# Redesigning an antibody Fv against ribonuclease VapC

The target is ribonuclease VapC from Rhodospirillales: MSVVIDASVTLAWLFPEEKDDAIDTLWDRIITEGAVAPALWSLEVTNALLMAERRRRVTADEVAGFISQLGRVDVTLVAPPLPADTHLIVMLARAHRLTIYDAAYLALAHSRDLPLASLDAELIAAAKAIRVPVLPA

The starting Fv, numbered sequentially along its heavy (H:) and light (L:) chains: VH: EVKLEESGGGLVQPGRSMKLSCVASGFEFSDYYMNWVRQSPEKGLEWIAQIKIKSLNYETYYSDSVKGRFTISRDDSKSSVYLQMKNLRSEDMGIYYCTWFIRNYDNWGQGTSVTVSS VL: DVVMTQTPLSLPVSLGDQASISCRSSQSLVEYDGNSDLHWYLQKPGQSPKLLIHRVSNRASGVPDRFSGSGSGTDFTLKISRVEAEDLGVYFCSQRGYMPITFGGGTKLELK

Backbone model:
């Protein structure tokens, strides 16, 4: 069954210096079975790659290579809700002091009864508080 | 168990060359970047060079203090990383560590000593 | 380059004292995951540096809970609640979110 991924766990896979055995194992499954993410995920990953380029960790050619690498993963993007349909996202953001953007990941995982794959400490804490399983464990 | 073993250090005269080696074991060496870090009493810990992996064309990065004089290389079939040092100066003196850095963990070799003395 | 500034340079203590070491970076160390890329090492005489705390506050395997780290952005602190003889040595902070990787100048924790 699929998992919800965020930018943090994605970058940990792309950057060899950020991953460990748990990240590799998770992504072997994701490559095979696919993943789900809010549509904003693509912009967040691209922004994080641009940040790494600005910090001289990667070159523009390497950024293009990482984007190509992501192209071989089947990620189902979920469109943002209309403003009238944002109740769960707003509730989770308020309750756990998340940005709306982080809460969108948690709301997606919760509403679809899927685990959340993330390395973001605040998002992990919120997921545990509402009993959304977190990967890697 | 992860193990990094440096060799090749010793005494060298200014202007001469020296090559350091590091043999790695206990992890998938070809999947990870490798680094050299040196330590001297005057400058403390100083990162020197990094070499990336095959999928990133084995790209290399150097600190400004060694760029043009030092060359990092690797041989994945031997799980080894190298540092070729040319035109050595007194300020290059110190202990050289081969290092493996990942998100929640790192490993340093025991170091090999480089003494630059006339 | 990101400059890492440690204070104090030398910290004389008695065993059992609380110790506090500061590290300041010239740029924000906040990464894409909201965490700061700040690590602490302990180097004992004759040994290579060993990772003590990674990403501000996470103790490496085998590190006792008397060590704690805190801070975010540009200002970071390592605390030792009750110094023991095995804690003596030189402490370094480091970042590796920017290239080049940079280290603090070190803080020597030594007996009075």
């Amino acid at each position: 069954m699929s998992v919800v991924i965020d930018a943090s766990v994605t970058l940990a896979w792309l950057f060899p210096e950020e991953k460990d055995d748990a990240i590799d194992t998770l992504w072997d499954r994701i490559i095979t079975e696919g993943a789900v993410a809010p549509a904003l995920w693509s912009l967040e990953v691209t922004n994080a790659l641009l940040m790494a380029e600005r910090r001289r960790r990667v070159t523009a050619d390497e950024v293009a290579g990482f984007i190509s690498q992501l192209g071989r993963v089947d990620v189902t993007l979920v469109a943002p809700p209309l403003p009238a349909d944002t109740h769960l996202i707003v509730m989770l953001a308020r309750a756990h002091r998340l940005t709306i953007y982080d809460a969108a990941y948690l709301a997606l995982a919760h509403s679809r009864d899927l685990p959340l794959a993330s390395l973001d400490a605040e998002l992990i804490a919120a997921a545990k508080a509402i009993r959304v399983p977190v990967l890697p464990a | 168990e992860v193990k990094l073993e440096e060799s090749g250090g010793g005494l060298v005269q200014p202007g001469r060359s020296m090559k350091l080696s590091c043999v790695a074991s206990g992890f998938e060496f070809s999947d990870y970047y490798m680094n050299w870090v040196r330590q001297s009493p005057e400058k403390g810990l100083e990162w020197i060079a990094q070499i990336k992996i095959k999928s990133l064309n084995y790209e290399t990065y150097y600190s400004d203090s060694v760029k043009g004089r030092f060359t990092i290389s690797r041989d994945d079939s031997k799980s080894s990383v190298y540092l070729q040092m040319k035109n050595l100066r007194s300020e290059d003196m110190g202990i050289y560590y081969c290092t493996w850095f990942i998100r929640n963990y790192d490993n340093w070799g025991q170091g090999t000593s480089v003494t630059v003395s006339s | 380059d990101v400059v890492m500034t440690q204070t104090p340079l030398s910290l004389p203590v008695s065993l059992g004292d609380q110790a506090s070491i500061s590290c300041r970076s010239s740029q924000s160390l906040v990464e894409y995951d909201g965490n700061s890329d700040l690590h602490w090492y302990l180097q004992k005489p004759g040994q290579s540096p060993k990772l003590l705390i990674h990403r501000v506050s996470n103790r490496a395997s085998g590190v006792p809970d008397r060590f704690s780290g805190s801070g975010s952005g540009t200002d970071f602190t390592l605390k030792i609640s009750r110094v023991e003889a095995e804690d003596l040595g030189v402490y370094f902070c480091s970042q590796r979110g920017y290239m080049p990787i940079t280290f603090g100048g070190g803080t020597k924790l030594e007996l009075k």

Every structure and outcome here comes from prediction, not experiment.

## F to K at H:101, Y to S at H:105

We begin in CDR-H3, where H:F101 grazes target E17 and H:Y105 has no lasting contact. The calculation favors this pair, which becomes the working design.

H:K101 only brushes P16 and E17 (unprefixed residues are the target's), and H:S105 stays clear. However, H:R103 gains contacts with K19, and H:Y61 hydrogen-bonds to E62. Positive charge may suit this acidic patch, though we cannot credit either substitution alone.

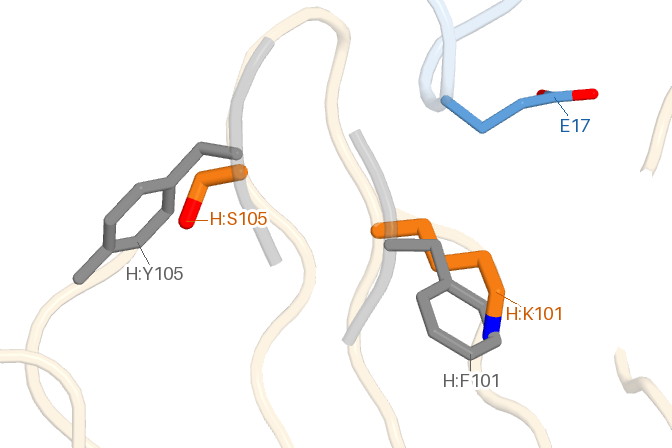
F to K at H:101 and Y to S at H:105 with target E17, showing old side chains in gray, new in orange and the target in blue. The close-ups each come from a single predicted structure, whose polar contacts are dashed; the text goes by what most predictions agree on, which may be fewer bonds.

## Y to V at H:32, Y to D at L:98

H:Y32 rests against P16, while L:Y98 lies along target R55 and hydrogen-bonds to it. This design ranks lower and is set aside.

Valine loses touch with the target. Aspartate still lies against R55, but forms neither a hydrogen bond nor a salt bridge. Both side chains may simply be too short.

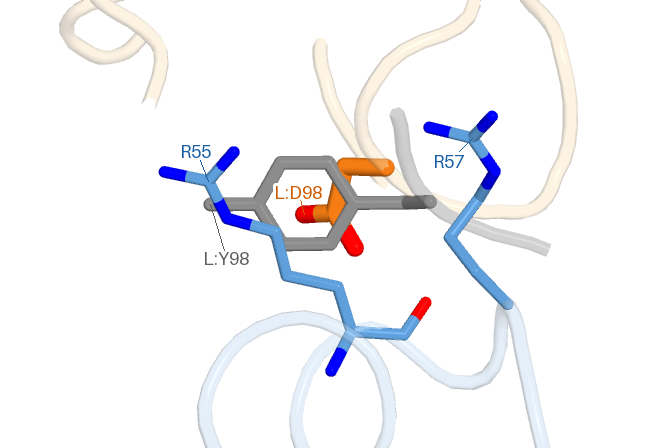
Y to D at L:98, with target R55 and R57.

## R to W at H:103, R to Y at L:96

H:R103 forms a salt bridge with E18, makes backbone hydrogen bonds with E17 and K19, and leans on L119. L:R96 skims E17 and R57. The calculation strongly disfavors the pair, and we keep the working design.

No reliable complex emerges. Trading positive charges for bulky rings plausibly suits the glutamates poorly.

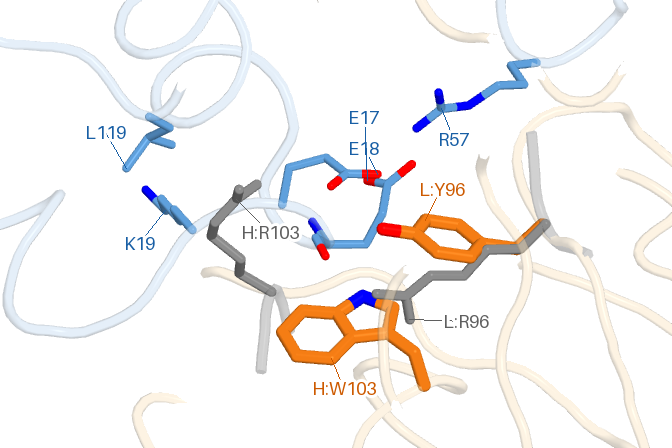
R to W at H:103 and R to Y at L:96, overlaid on the earlier pose with target E17, E18, K19, R57 and L119.

## R to N at H:103

Now the arginine that pairs with E18 changes alone. The design ranks far lower, so arginine stays.

Asparagine makes no stable contact, and further away H:K52 loses its hydrogen bond to the R57 backbone. L:R96 takes up a salt bridge with E18, evidently without compensating. Arginine's reach and charge together seem to anchor the loop.

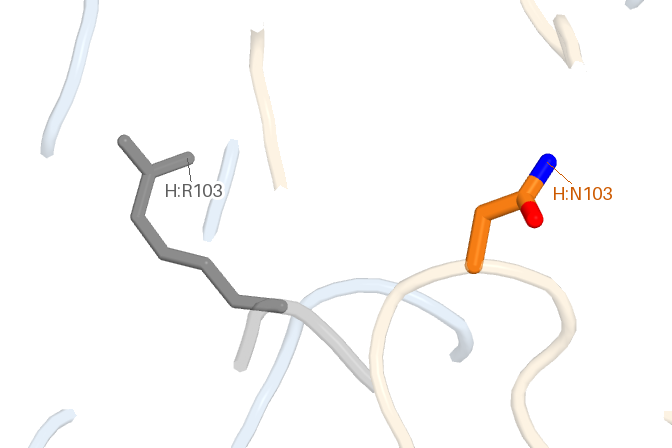
R to N at H:103, with the old binder overlaid on the new pose.

## R to E at H:103, Y to G at L:98

Here we replace both the arginine at E18 and the tyrosine against target R55. The pair is heavily disfavored and dropped.

The prediction finds no trustworthy arrangement. Glutamate would probably repel E18, and glycine leaves no side chain for R55 to rest on.

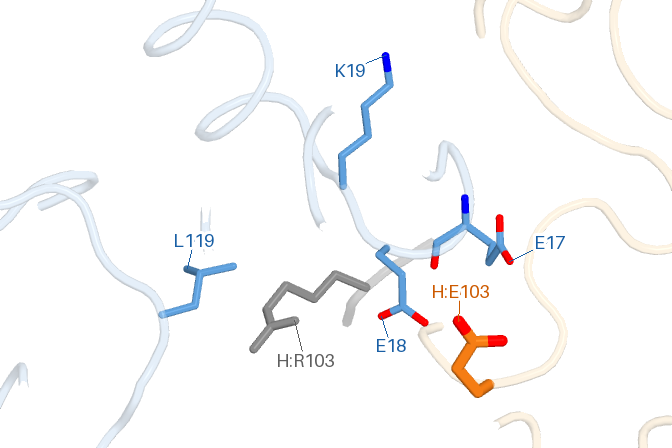
R to E at H:103, overlaid on the earlier pose with target E17, E18, K19 and L119.

## Y to L at L:32, Y to V at L:98

L:Y32 nestles among A7, S8, L11, A48 and M51, hydrogen-bonding to the backbone of A7 and S8. L:Y98 holds target R55. This design ranks lower, and both tyrosines remain.

Leucine only grazes A7, L11 and A48, while valine touches R55 without a hydrogen bond. A greasy side chain alone seems insufficient where tyrosine offers both a broad ring and a hydroxyl.

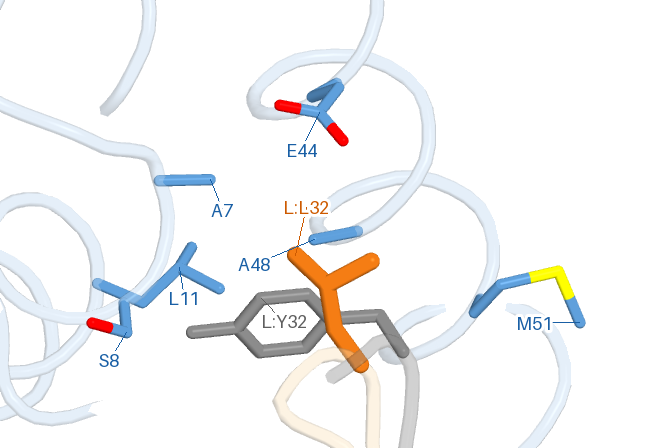
Y to L at L:32, with target A7, S8, L11, A48 and M51.

## L to V at L:29, D to E at L:33

In CDR-L1, L:L29 makes no regular target contact and L:D33 just reaches D120. Conservative as they look, these substitutions rank far lower and are discarded.

Valine remains out of contact, and glutamate brushes S8 and D120. Elsewhere, salt bridges from H:K52 to E62 and from L:E31 to target R55 disappear, although new bonds form to E17. The loop may have shifted, but the local contacts do not explain so large a drop.

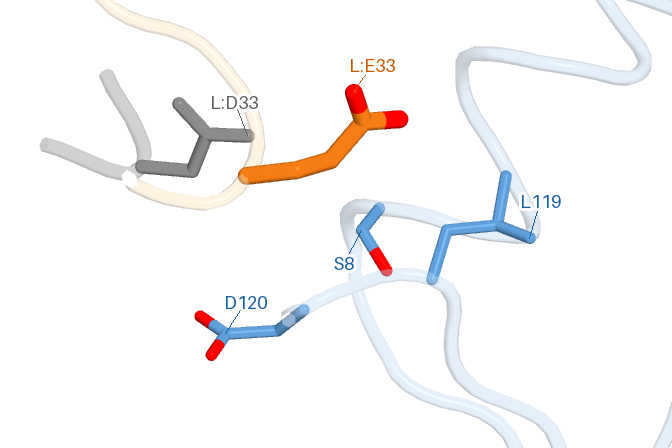
D to E at L:33 with target S8, L119 and D120, the old binder overlaid on the new pose.

## R to K at L:55

The binder's L:R55, in CDR-L2, forms a salt bridge with E18. Lysine is disfavored by the calculation, so we retain arginine.

The salt bridge survives, but H:R103 loses its hold on K19 while gaining D20, and H:Y61 releases E62. Charge alone appears not to be enough; arginine's longer, forked tip may position the neighboring loops better.

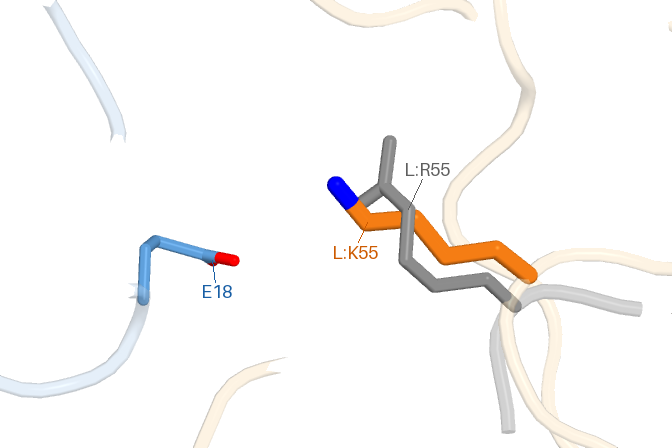
R to K at L:55, with target E18.

## K to R at H:101, I to L at H:102

Both old residues lightly touch P16 and E17, and H:I102 also skims K19 and D20. The ranking is essentially unchanged, as is the working design.

H:R101 gains a salt bridge with E17, leucine stays peripheral, and H:R103 no longer rests on K19. Gain and loss may cancel.

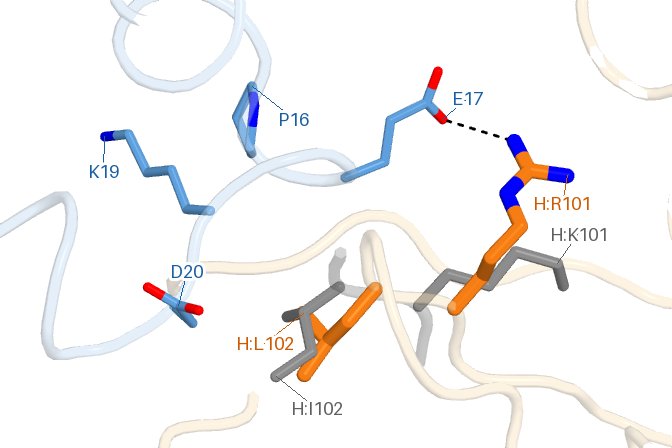
K to R at H:101 and I to L at H:102, with target P16, E17, K19 and D20.

## I to Q at H:102, Y to Q at L:98

Glutamine replaces both the isoleucine skirting P16 through D20 and the tyrosine bonded to target R55. The calculation disfavors this design, and we leave it behind.

H:Q102 makes only glancing contacts, L:Q98 touches R55 without the hydrogen bond, and H:K52 loses its salt bridge with E62. Every design replacing L:Y98 ranks lower, which suggests the tyrosine matters, although it never changes alone.

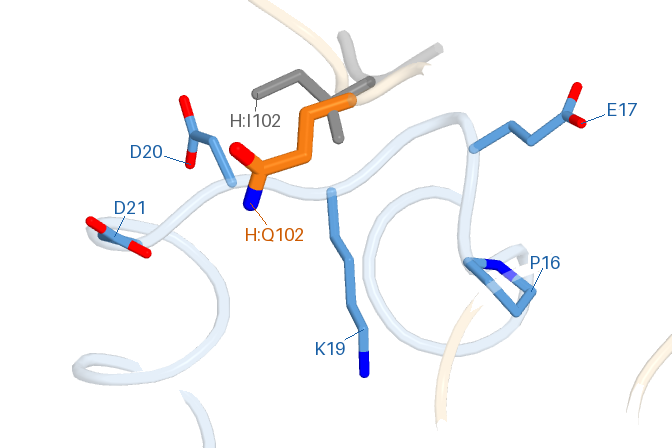
I to Q at H:102, with target P16, E17, K19, D20 and D21.

## D to S at H:31, G to F at L:97

H:D31 sits at the edge of P16, and L:G97 just meets target R55 and R57. The pair ranks much lower and goes no further.

No dependable pose is predicted. A phenyl ring may not fit where glycine approaches the arginines, but we cannot exclude a role for the serine.

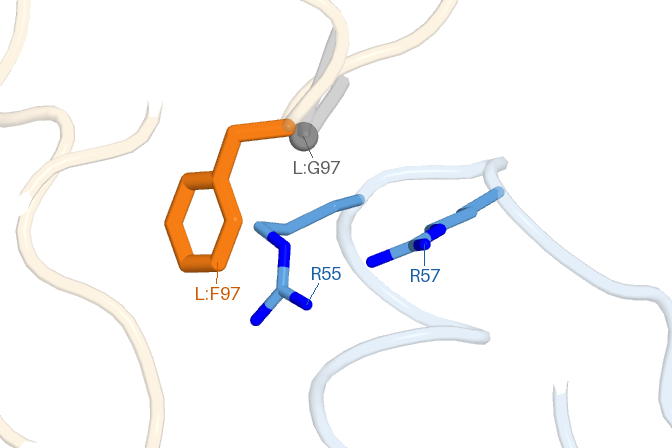
G to F at L:97, with target R55 and R57.

## I to K at H:102

This time the isoleucine bordering P16, E17, K19 and D20 changes by itself. Lysine ranks higher and enters the working design.

Its own contacts remain light, now extending to D21, while neighboring H:K101 gains a hydrogen bond to the E17 backbone. The likely benefit is general attraction to this acidic stretch, which neither leucine nor glutamine supplies.

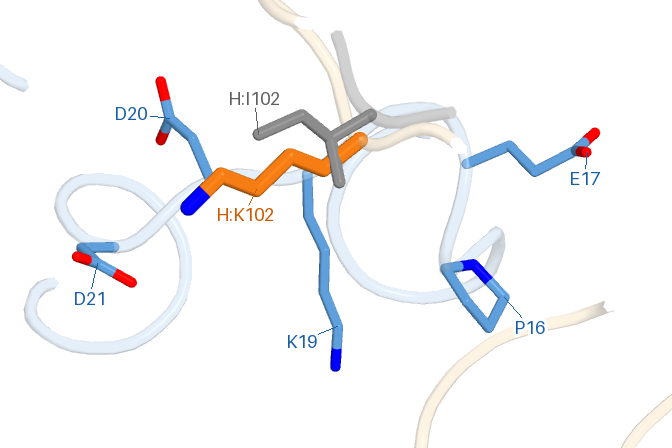
I to K at H:102, with target P16, E17, K19, D20 and D21.

## R to Y at L:55

We return to the light-chain arginine paired with E18. Tyrosine is disfavored and not adopted.

It hydrogen-bonds to E18 but cannot form the salt bridge, and H:K101 loses its bond to the E17 backbone. Taken with the lysine result, this suggests that both arginine's charge and its shape matter.

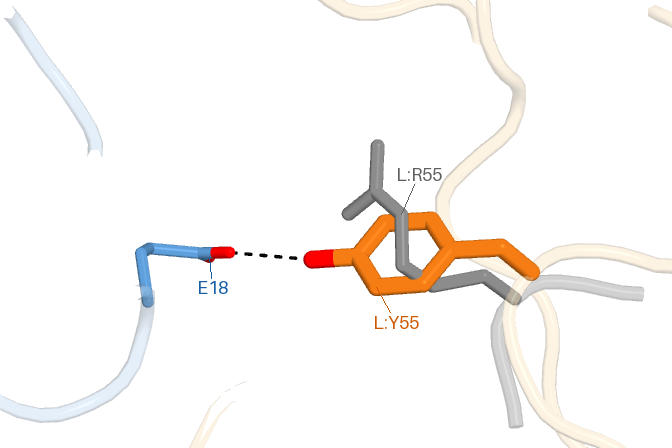
R to Y at L:55, with target E18.

## E to S at H:59, D to Q at L:33

H:E59 is modelled close to the like-charged E62 in the starting design, and L:D33 brushes S8 and D120. The calculation favors the pair, and we carry both forward.

H:S59 only grazes E62, and H:K52 now packs against that glutamate. L:Q33 hydrogen-bonds to D6, D102 and the backbone of A7 and S8. Unlike the similarly sized glutamate tried earlier, glutamine can donate hydrogen bonds to these acids. Some heavy-chain contacts are lost, but reduced repulsion and the new bonds probably outweigh them, in shares we cannot separate.

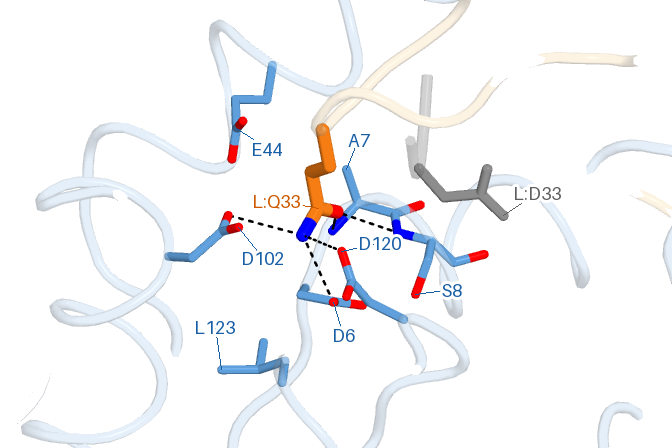
D to Q at L:33, with target D6, A7, S8, D102 and D120.

## The resulting Fv

The best design overall is this one: VH: EVKLEESGGGLVQPGRSMKLSCVASGFEFSDYYMNWVRQSPEKGLEWIAQIKIKSLNYSTYYSDSVKGRFTISRDDSKSSVYLQMKNLRSEDMGIYYCTWKKRNSDNWGQGTSVTVSS VL: DVVMTQTPLSLPVSLGDQASISCRSSQSLVEYQGNSDLHWYLQKPGQSPKLLIHRVSNRASGVPDRFSGSGSGTDFTLKISRVEAEDLGVYFCSQRGYMPITFGGGTKLELK

It carries H:S59, H:K101, H:K102, H:S105 and L:Q33, ranks far above the start, and has a confidently predicted interface.

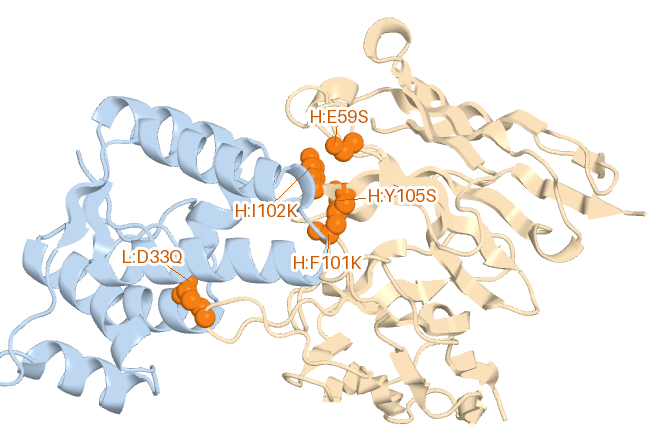
The whole final complex, with the target pale blue, the binder pale orange and the changed side chains as orange spheres.

## What VapC wants from a binder

The predictions favor positive charge facing the acidic stretch from E17 to D21. The best-supported positions are the arginines at H:103, which ends up paired with D20, and L:55, paired with E18. Lysine helps at H:102, and either lysine or arginine appears acceptable at H:101.

They also favor keeping tyrosine at L:32, against S8, L11 and A48, and at L:98, against target R55. H:K52 and L:E31 supply opposite charges for E62 and R57. Near the target's acids, neutral polar residues appear preferable to acidic ones: glutamine at L:33 and serine at H:59.

What the predictions suggest avoiding is acid facing acid, replacing the key arginines even conservatively, shrinking the contact tyrosines and, more tentatively, adding bulk at L:97.